Designing a minibinder for a Plesiomonas shigelloides toxin

One arginine stands out at the edge of this binding site, which is otherwise rich in glutamines, acidic residues and small hydrophobic patches. It belongs to our target, a type II toxin-antitoxin system death-on-curing family toxin from Plesiomonas shigelloides. Every structure and every effect on binding here is a computed estimate, and none has been measured.

Target sequence: MIYLEKDEIVKVNNQVTGHAVIINAGALDNAVEGPQRTFSGHEIYPTLPGKVYALALPIAQNHPFADGNKRTATISVNQFLQLNGHFVSQDDQAILIDNINNLADENPIEEDDFIEAVGDIIQPNGV

Starting binder sequence: NLPPFLRMVLDKARAAGASEEELQELREANEEAKIANAAVKQTYNDTLAAGQADGNLELTPERKATIKKAVFKAQEKYVILMVVLLIYQ

A model of the two together, with the target as the first chain:
Amino acid sequence: MIYLEKDEIVKVNNQVTGHAVIINAGALDNAVEGPQRTFSGHEIYPTLPGKVYALALPIAQNHPFADGNKRTATISVNQFLQLNGHFVSQDDQAILIDNINNLADENPIEEDDFIEAVGDIIQPNGV
Amino acid sequence: NLPPFLRMVLDKARAAGASEEELQELREANEEAKIANAAVKQTYNDTLAAGQADGNLELTPERKATIKKAVFKAQEKYVILMVVLLIYQ
């Protein structure tokens, strides 16, 4: 697995806003660390869709940046998938965007529902 | 005949008052993003093939850096399209 670094997520936010400003450093740390977090030697998120949830949730819901959090979450998810030999087709990007937006709703999408929806649209690069 | 993603981007940009010149820039950005994404897929697959030939499927720091460079370059082309979709939703 290739994971995103903190500065790589900040760079995405700077690309979409022109002026990255971190307002919640803890949320940013969670987005970096969450996809690879372990408990008693076992990954908390062992699947790729689960790792996408762990990456996107802190960015979309807890707002590490002053602006552009949803855009940053969406682009960082697409980068993370591509780093690991996967992608979401252009035709399915709207589904991905909607599920990421729903993480930030007043009544957020449930973890299992997000993981299922994203798992349905992730495709491997092929062999 | 227009891919659904690009149609959605152009429709939202048009509704927001984008000029025909701005719409054409979005079409060109979409083509560049498609080319860059295909290059990412090829780079990833070539990197895996090299690891298999060496008998080591674990990604070295050099192989990770090669993949990251390709992905982040492709992402720059994709940003403008995503900005249109996310701003106007």
């Amino acid at each position: 697995m290739i994971y995103l670094e903190k500065d790589e997520i900040v760079k995405v936010n700077n690309q979409v806003t022109g002026h990255a400003v971190i307002i919640n450093a803890g949320a940013l740390d969670n987005a970096v660390e969450g996809p690879q977090r372990t408990f008693s030697g076992h990954e908390i998120y062992p699947t790729l869709p689960g790792k996408v949830y762990a990456l996107a949730l802190p960015i979309a819901q807890n707002h590490p940046f002053a602006d552009g959090n949803k855009r940053t979450a969406t682009i960082s998810v697409n980068q993370f998938l591509q780093l690991n030999g996967h992608f979401v087709s252009q035709d399915d990007q709207a589904i991905l965007i909607d599920n990421i937006n729903n993480l930030a709703d007043e009544n957020p999408i449930e973890e299992d529902d997000f993981i299922e929806a994203v798992g349905d649209i992730i495709q491997p690069n092929g062999v | 005949n227009l891919p659904p993603f690009l149609r959605m981007v152009l429709d939202k940009a048009r509704a927001a008052g984008a000029s025909e010149e701005e719409l054409q820039e979005l079409r060109e950005a979409n083509e560049e993003a498609k080319i860059a994404n295909a290059a990412v897929k090829q780079t990833y697959n070539d990197t895996l093939a090299a690891g298999q030939a060496d008998g080591n499927l674990e990604l070295t720091p050099e192989r990770k850096a090669t993949i990251k460079k390709a992905v982040f370059k492709a992402q720059e082309k994709y940003v403008i399209l995503m900005v249109v979709l996310l701003i106007y939703q």

The binder has three helices. The third runs from the target's Ile2, past its Gln79, to that arginine, Arg71. The second lies by the target's Gln82 and Asn125, and the first by its Gln90 and Ala94. All mutations are in the binder, and each design is compared with the working design, the best so far, which begins as the starting binder.

Q: Is Tyr44→Leu + Phe72→Leu + Leu85→Pro deleterious to binding of the target?

A: Yes, it is predicted to be deleterious. Tyr44, in helix 2, rests on the target's Asn84 and Gly85, whereas leucine only grazes that area. In helix 3, Leu72 keeps the target's Glu8 and Gln79 but loses its Leu4. Pro85 gives up the target's Ile97 and may also disturb the end of the helix.

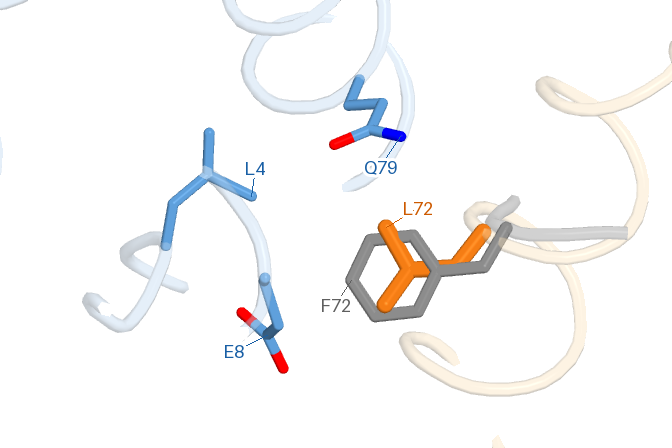
Phe72→Leu beside the target's Leu4, Glu8 and Gln79, with the old side chain gray, the new one orange and target residues blue. Dashes in these pictures mark polar contacts in a single prediction; a bond that most other predictions lack is treated as absent in the text.

Q: Can I order Asn30→Asp + Tyr44→Ala + Phe72→Glu without worrying about losing binding?

A: No, predicted binding drops sharply. The complex cannot be modelled reliably, so only the old contacts guide us. Asn30, in helix 2, hydrogen-bonds to the target's Gln90, and aspartate lacks its donor group. Ala44 removes a ring from the interface, and Glu72 would put an acid near the target's Glu8. Any of these could contribute.

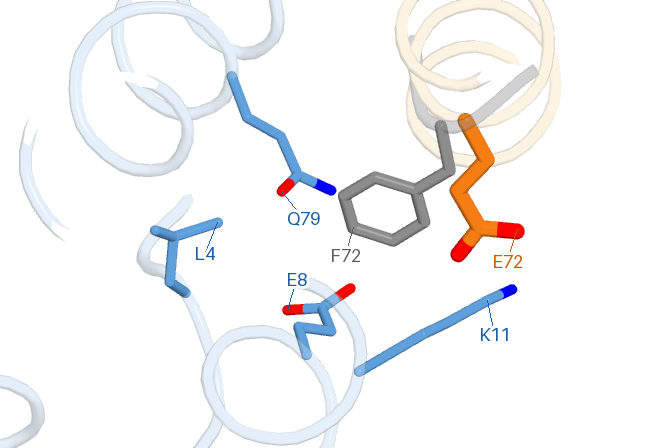
Phe72→Glu with the target's Leu4, Glu8, Lys11 and Gln79.

Q: Is Phe5→His + Tyr44→Asn + Met82→Trp likely to strengthen binding?

A: No, it probably weakens it greatly, and the model finds no trustworthy placement for the binder. Phe5, in helix 1, lies against the target's Gln90 and Gln93, and Met82, in helix 3, against its Thr74, Ile75 and Ile97. Histidine and asparagine offer less hydrophobic surface than the rings they replace, while tryptophan may be too bulky for the space methionine fills.

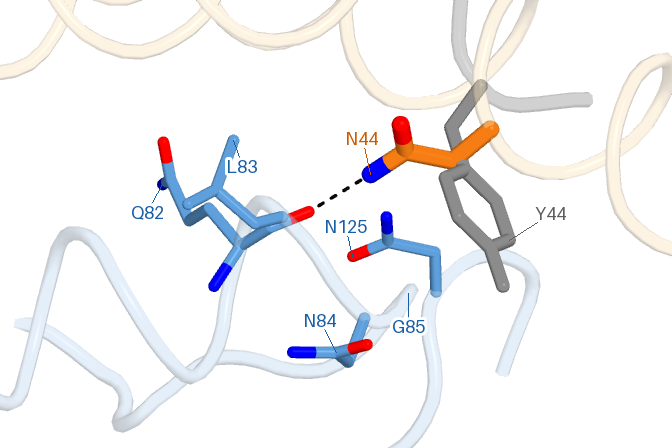
Tyr44→Asn with the target's Gln82, Leu83, Asn84, Gly85 and Asn125.

Q: Is Met8→Thr + Lys41→Tyr + Leu86→Val deleterious to binding of the target?

A: No, it is predicted to be about neutral. Thr8, in helix 1, loses methionine's contact with the target's Ala94. Tyr41, in helix 2, keeps the target's Asn125 and adds hydrogen bonds to the backbone of its Gly126 and Val127. Val86, late in helix 3, retains the target's Arg71 and Ile97 and adds its Thr74. Gains and losses may cancel, and the working design stays.

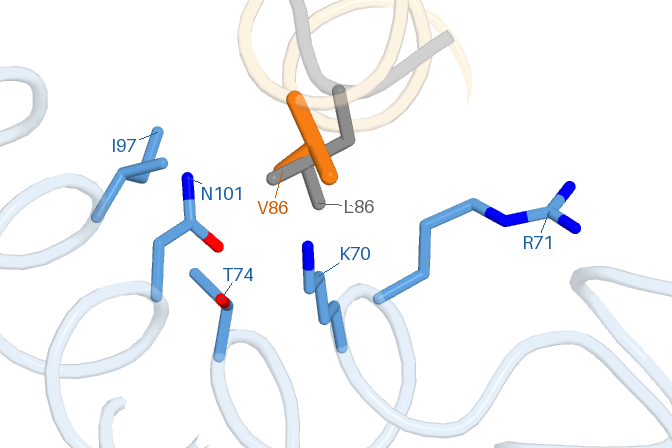
Leu86→Val with the target's Lys70, Arg71, Thr74, Ile97 and Asn101.

Q: Can I order Tyr44→Leu + Phe72→Lys + Leu85→Ala without worrying about losing binding?

A: No, binding likely drops. Leu44 again only brushes the target loop that tyrosine covers, and Ala85 falls short of the target's Ile97. Lys72 might seem a partner for the target's Glu8, but it sits near the target's Lys11, plausibly trading the ring's packing for repulsion.

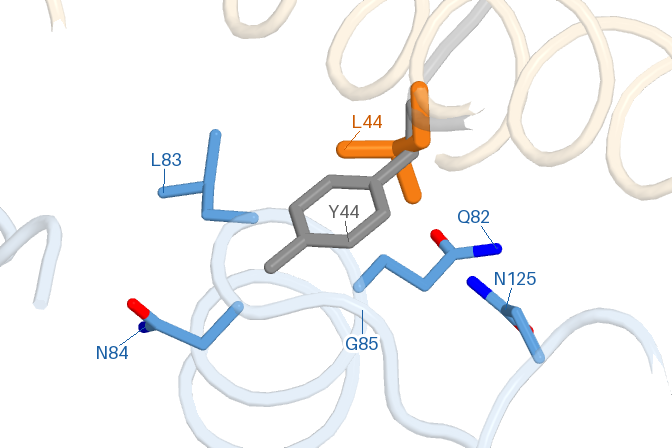
Tyr44→Leu with the target's Gln82, Leu83, Asn84, Gly85 and Asn125.

Q: Is Asn37→Gln + Lys41→Ala likely to strengthen binding?

A: No, it is probably neutral. In helix 2, Asn37 hydrogen-bonds to the target's Gln82, and the longer glutamine exchanges that for contact with the target's Phe87. Ala41 still touches the target's Asn125, so that contact does not need lysine's length. Neither mutation is carried forward from this design.

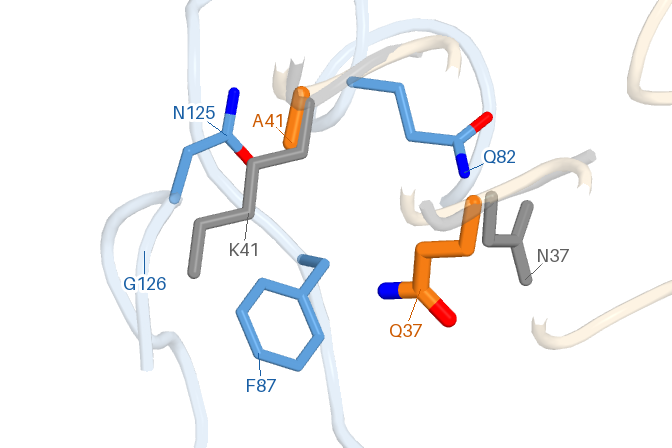
Asn37→Gln + Lys41→Ala with the target's Gln82, Phe87, Asn125 and Gly126.

Q: Is Met8→Leu + Tyr44→Gln + Phe72→Leu deleterious to binding of the target?

A: Yes, the prediction is weaker binding. Leu8 loses the target's Ala94, and Leu72 its Leu4. Gln44 replaces tyrosine's packing with hydrogen bonds to the target's Asn125 and the backbone of its Gln82, while the binder's Glu76 gains a salt bridge to the target's Lys11. These polar gains apparently do not repay the lost packing, perhaps because water competes for the same groups.

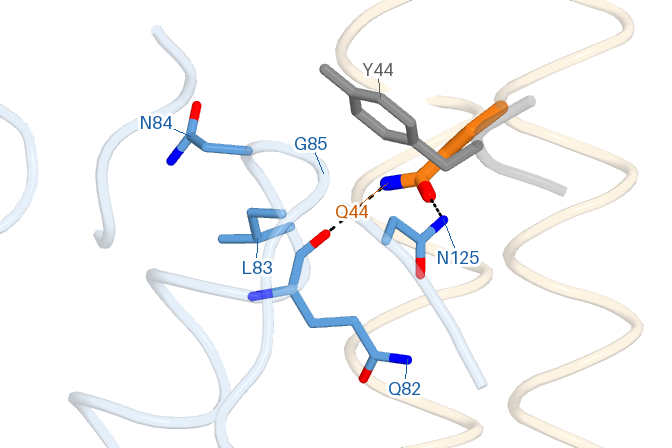
Tyr44→Gln with the target's Gln82, Leu83, Asn84, Gly85 and Asn125.

Q: Can I order Lys41→Ala + Arg63→Lys without worrying about losing binding?

A: Yes, binding is expected to improve, and this becomes the working design. Ala41 touches the target's Asn125 as lysine does, and position 63, in helix 3, has no lasting target contact with either side chain. The contacts do not explain the gain. Alanine favors helices and might steady helix 2, but the two mutations cannot be separated here.

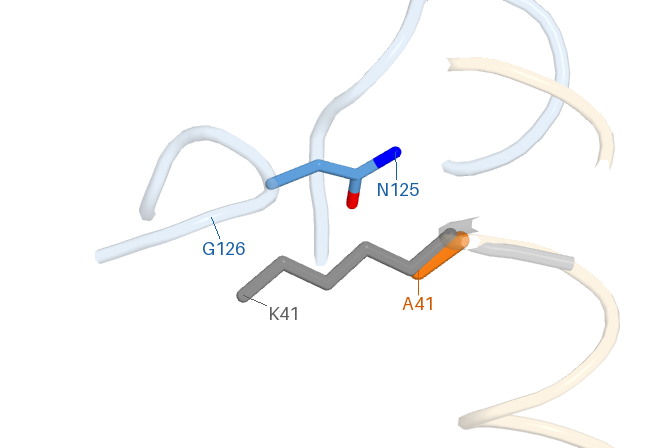
Lys41→Ala with the target's Asn125 and Gly126.

Q: Is Asn37→Gln + Phe72→Leu + Ile87→His likely to strengthen binding?

A: No, it probably weakens it. Gln37 keeps the hydrogen bond to the target's Gln82 and adds its Phe87. Leu72, however, makes only glancing contact with the target's Lys11 and Gln79, and the binder's Lys68 loses its hydrogen bond to the backbone of the target's Tyr3. Position 87, in the binder's tail, just skims the target's Arg71 before and after.

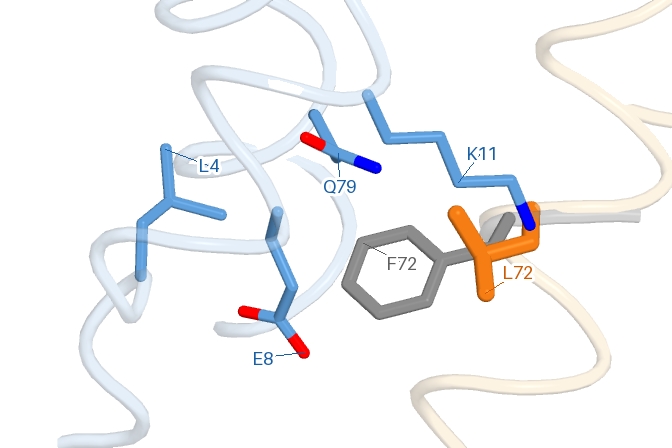
Phe72→Leu with the target's Leu4, Glu8, Lys11 and Gln79.

Q: Is Lys34→Glu + Ile80→Glu + Ile87→His deleterious to binding of the target?

A: Yes, the model suggests so. In helix 2, Glu34 turns lysine's faint contact with the target's Gln90 into a hydrogen bond. Position 80, in helix 3, stays off the target, and His87 loses only a light touch on the target's Arg71. These contacts leave the drop unexplained.

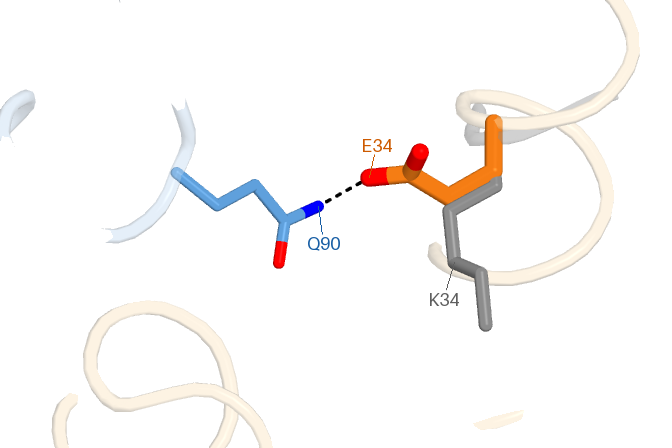
Lys34→Glu with the target's Gln90.

Q: Can I order Ile87→His + Gln89→Asn without worrying about losing binding?

A: No, binding likely falls. His87 again has no settled contact. At the binder's last position, glutamine grazes the target's Asn101, and asparagine grazes that residue and the target's Ile97. So little changes at the interface that the cause is unclear, but His87 is shared with the previous two designs, which makes it a suspect.

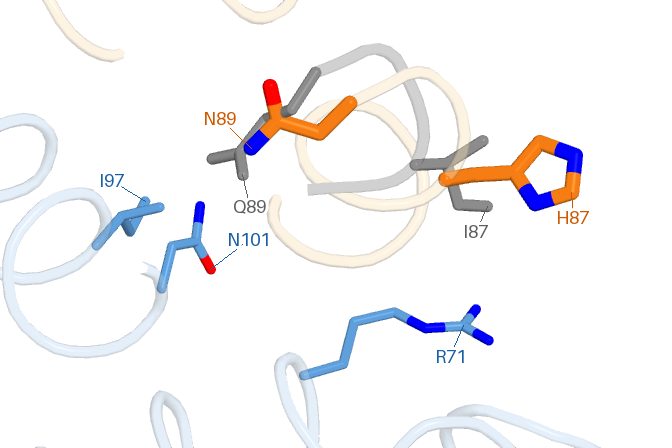
Gln89→Asn + Ile87→His with the target's Arg71, Ile97 and Asn101.

Q: Is Val71→Met + Tyr78→Val + Met82→Glu likely to strengthen binding?

A: No, weaker binding is predicted for these helix 3 mutations. Met71 keeps valine's partners, the target's Gln79, Gln82 and Leu83. Val78 loses tyrosine's hydrogen bond to the target's Gln93 and finds no replacement. Glu82 loses the target's Thr74 and sets a charge against its hydrophobic Ile75. The latter two mutations look the likelier causes.

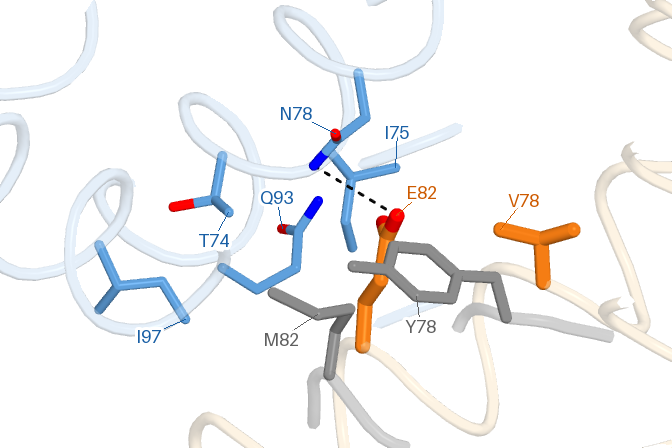
Met82→Glu + Tyr78→Val with the target's Thr74, Ile75, Asn78, Gln93 and Ile97.

Q: Is Asn37→Gln + Phe72→Leu + Ile80→Glu deleterious to binding of the target?

A: No, it is predicted to be highly advantageous, and it becomes the working design. Gln37 leaves the target's Gln82 to lie against its Phe87 and hydrogen-bond to the backbone of its Val88. Leu72 keeps the target's Glu8 and exchanges its Leu4 and Gln79 for its Leu83, a natural hydrophobic partner. Helix 1 also resettles, with the binder's Pro3 and Phe5 meeting the target's Asp91, and Phe5 reaching its Ala94.

Glu80 makes no steady target contact, so any effect is presumably indirect. Gln37 and Leu72 fare worse when accompanied by Ile87→His instead, and Glu80 also appears in a losing design with His87, so the credit belongs to the combination.

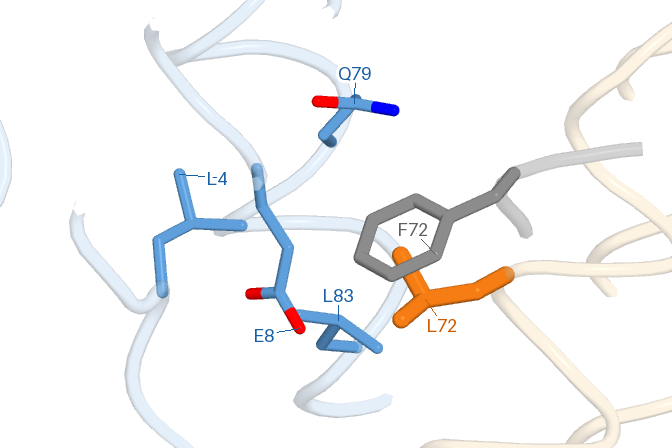
Phe72→Leu with the target's Leu4, Glu8, Gln79 and Leu83.

Q: Can I order Lys34→Arg + Ile67→Phe + Leu85→Tyr without worrying about losing binding?

A: No, a large drop is expected. Each larger side chain keeps its old partner: Arg34 rests on the target's Gln90, Phe67 in helix 3 on its Ile2, and Tyr85 only skims its Gln90. The losses appear elsewhere, as the binder's Pro3 and Phe5 leave the target's Asp91, and Phe5 also leaves its Gln90. Added bulk may be displacing helix 1.

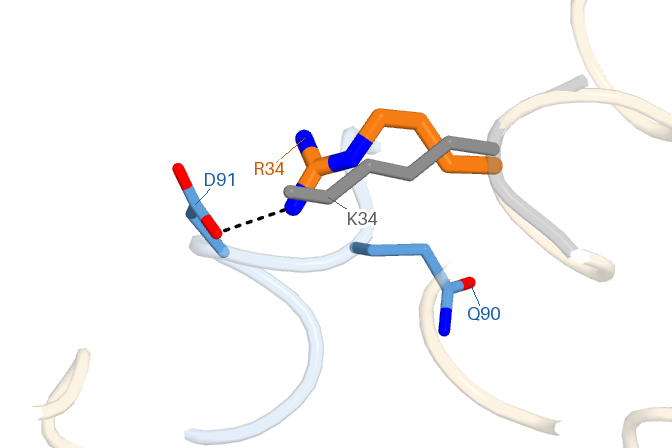
Lys34→Arg with the target's Gln90 and Asp91.

Q: Is Pro3→Asp + Leu72→Tyr likely to strengthen binding?

A: No, it probably weakens it considerably. Just before helix 1, Asp3 puts a negative charge against the target's Asp91, where proline is uncharged. The binder's Phe5 loses that residue, and its Met8 loses the target's Ala94. Tyr72 gains a hydrogen bond to the target's Glu8 and touches its Gln79, but gives up its Leu83. Repulsion is a plausible cause, though tyrosine may share the blame.

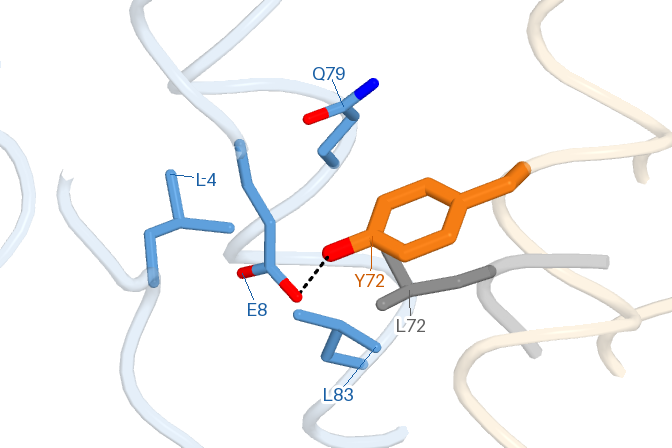
Leu72→Tyr with the target's Leu4, Glu8, Gln79 and Leu83.

Q: Is Pro3→Asp + Met8→Lys + Leu86→Phe deleterious to binding of the target?

A: Yes, severely so in the prediction. Asp3 again faces the target's Asp91. Lys8 abandons the target's Ala94 and Ile97, a hydrophobic patch suited to methionine, and the binder's Phe5 loses both too. Phe86 keeps the target's Arg71 and Thr74 and exchanges its Ile75 for its Lys70 and Ile97, while the binder's Gln37 loses its backbone hydrogen bond. Much of the damage seems to center on helix 1.

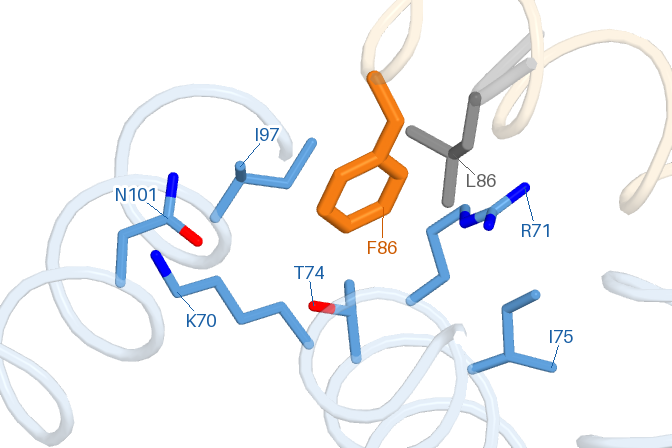
Leu86→Phe with the target's Lys70, Arg71, Thr74, Ile75, Ile97 and Asn101.

The best design overall carries Asn37→Gln + Lys41→Ala + Arg63→Lys + Phe72→Leu + Ile80→Glu. It is predicted to bind far better than the starting binder, with a confidently modelled interface.

Final binder sequence: NLPPFLRMVLDKARAAGASEEELQELREANEEAKIAQAAVAQTYNDTLAAGQADGNLELTPEKKATIKKAVLKAQEKYVELMVVLLIYQ

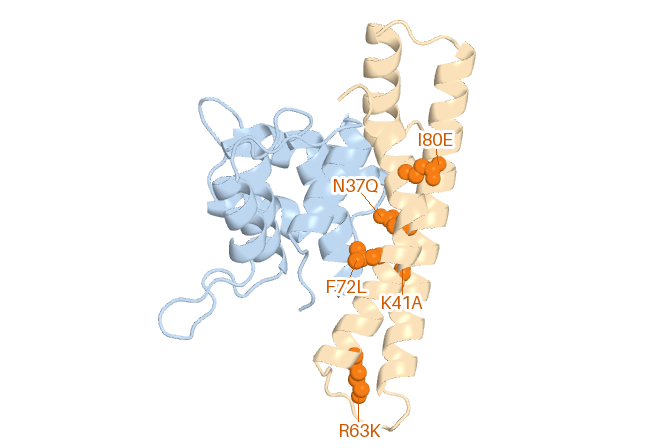
The whole final complex, with the target pale blue, the binder pale orange and side chains that differ from the start as orange spheres.

For this target, the predictions favor hydrophobic side chains of moderate size along helix 3: Ile67 on the target's Ile2, Val71 and Leu72 on its Leu83, and Val79, Met82 and Leu86 around its Ile75, with Leu86 also reaching its Arg71. Polar partners accompany them, with Lys68 forming salt bridges to the target's Glu5 and Glu8, Gln75 hydrogen-bonding to its Gln79 and Gln82, and Tyr78 to its Asn78.

On helix 2, they favor tyrosine at 44 over the target's Leu83 to Gly85 and, in the final combination, glutamine at 37 reaching its Phe87 and Val88. Alanine suffices at 41. Around helix 1, they favor uncharged Pro3 by the target's Asp91, and hydrophobic Phe5 and Met8 on its Ala94 and Ile97.

The predictions argue against an acid at binder position 3, charges at 8, 72 or 82, replacing Tyr44, histidine at 87, and enlarging 34, 67 and 85 together. Each warning comes from mutations made in groups, so it marks a suspect without proving a cause.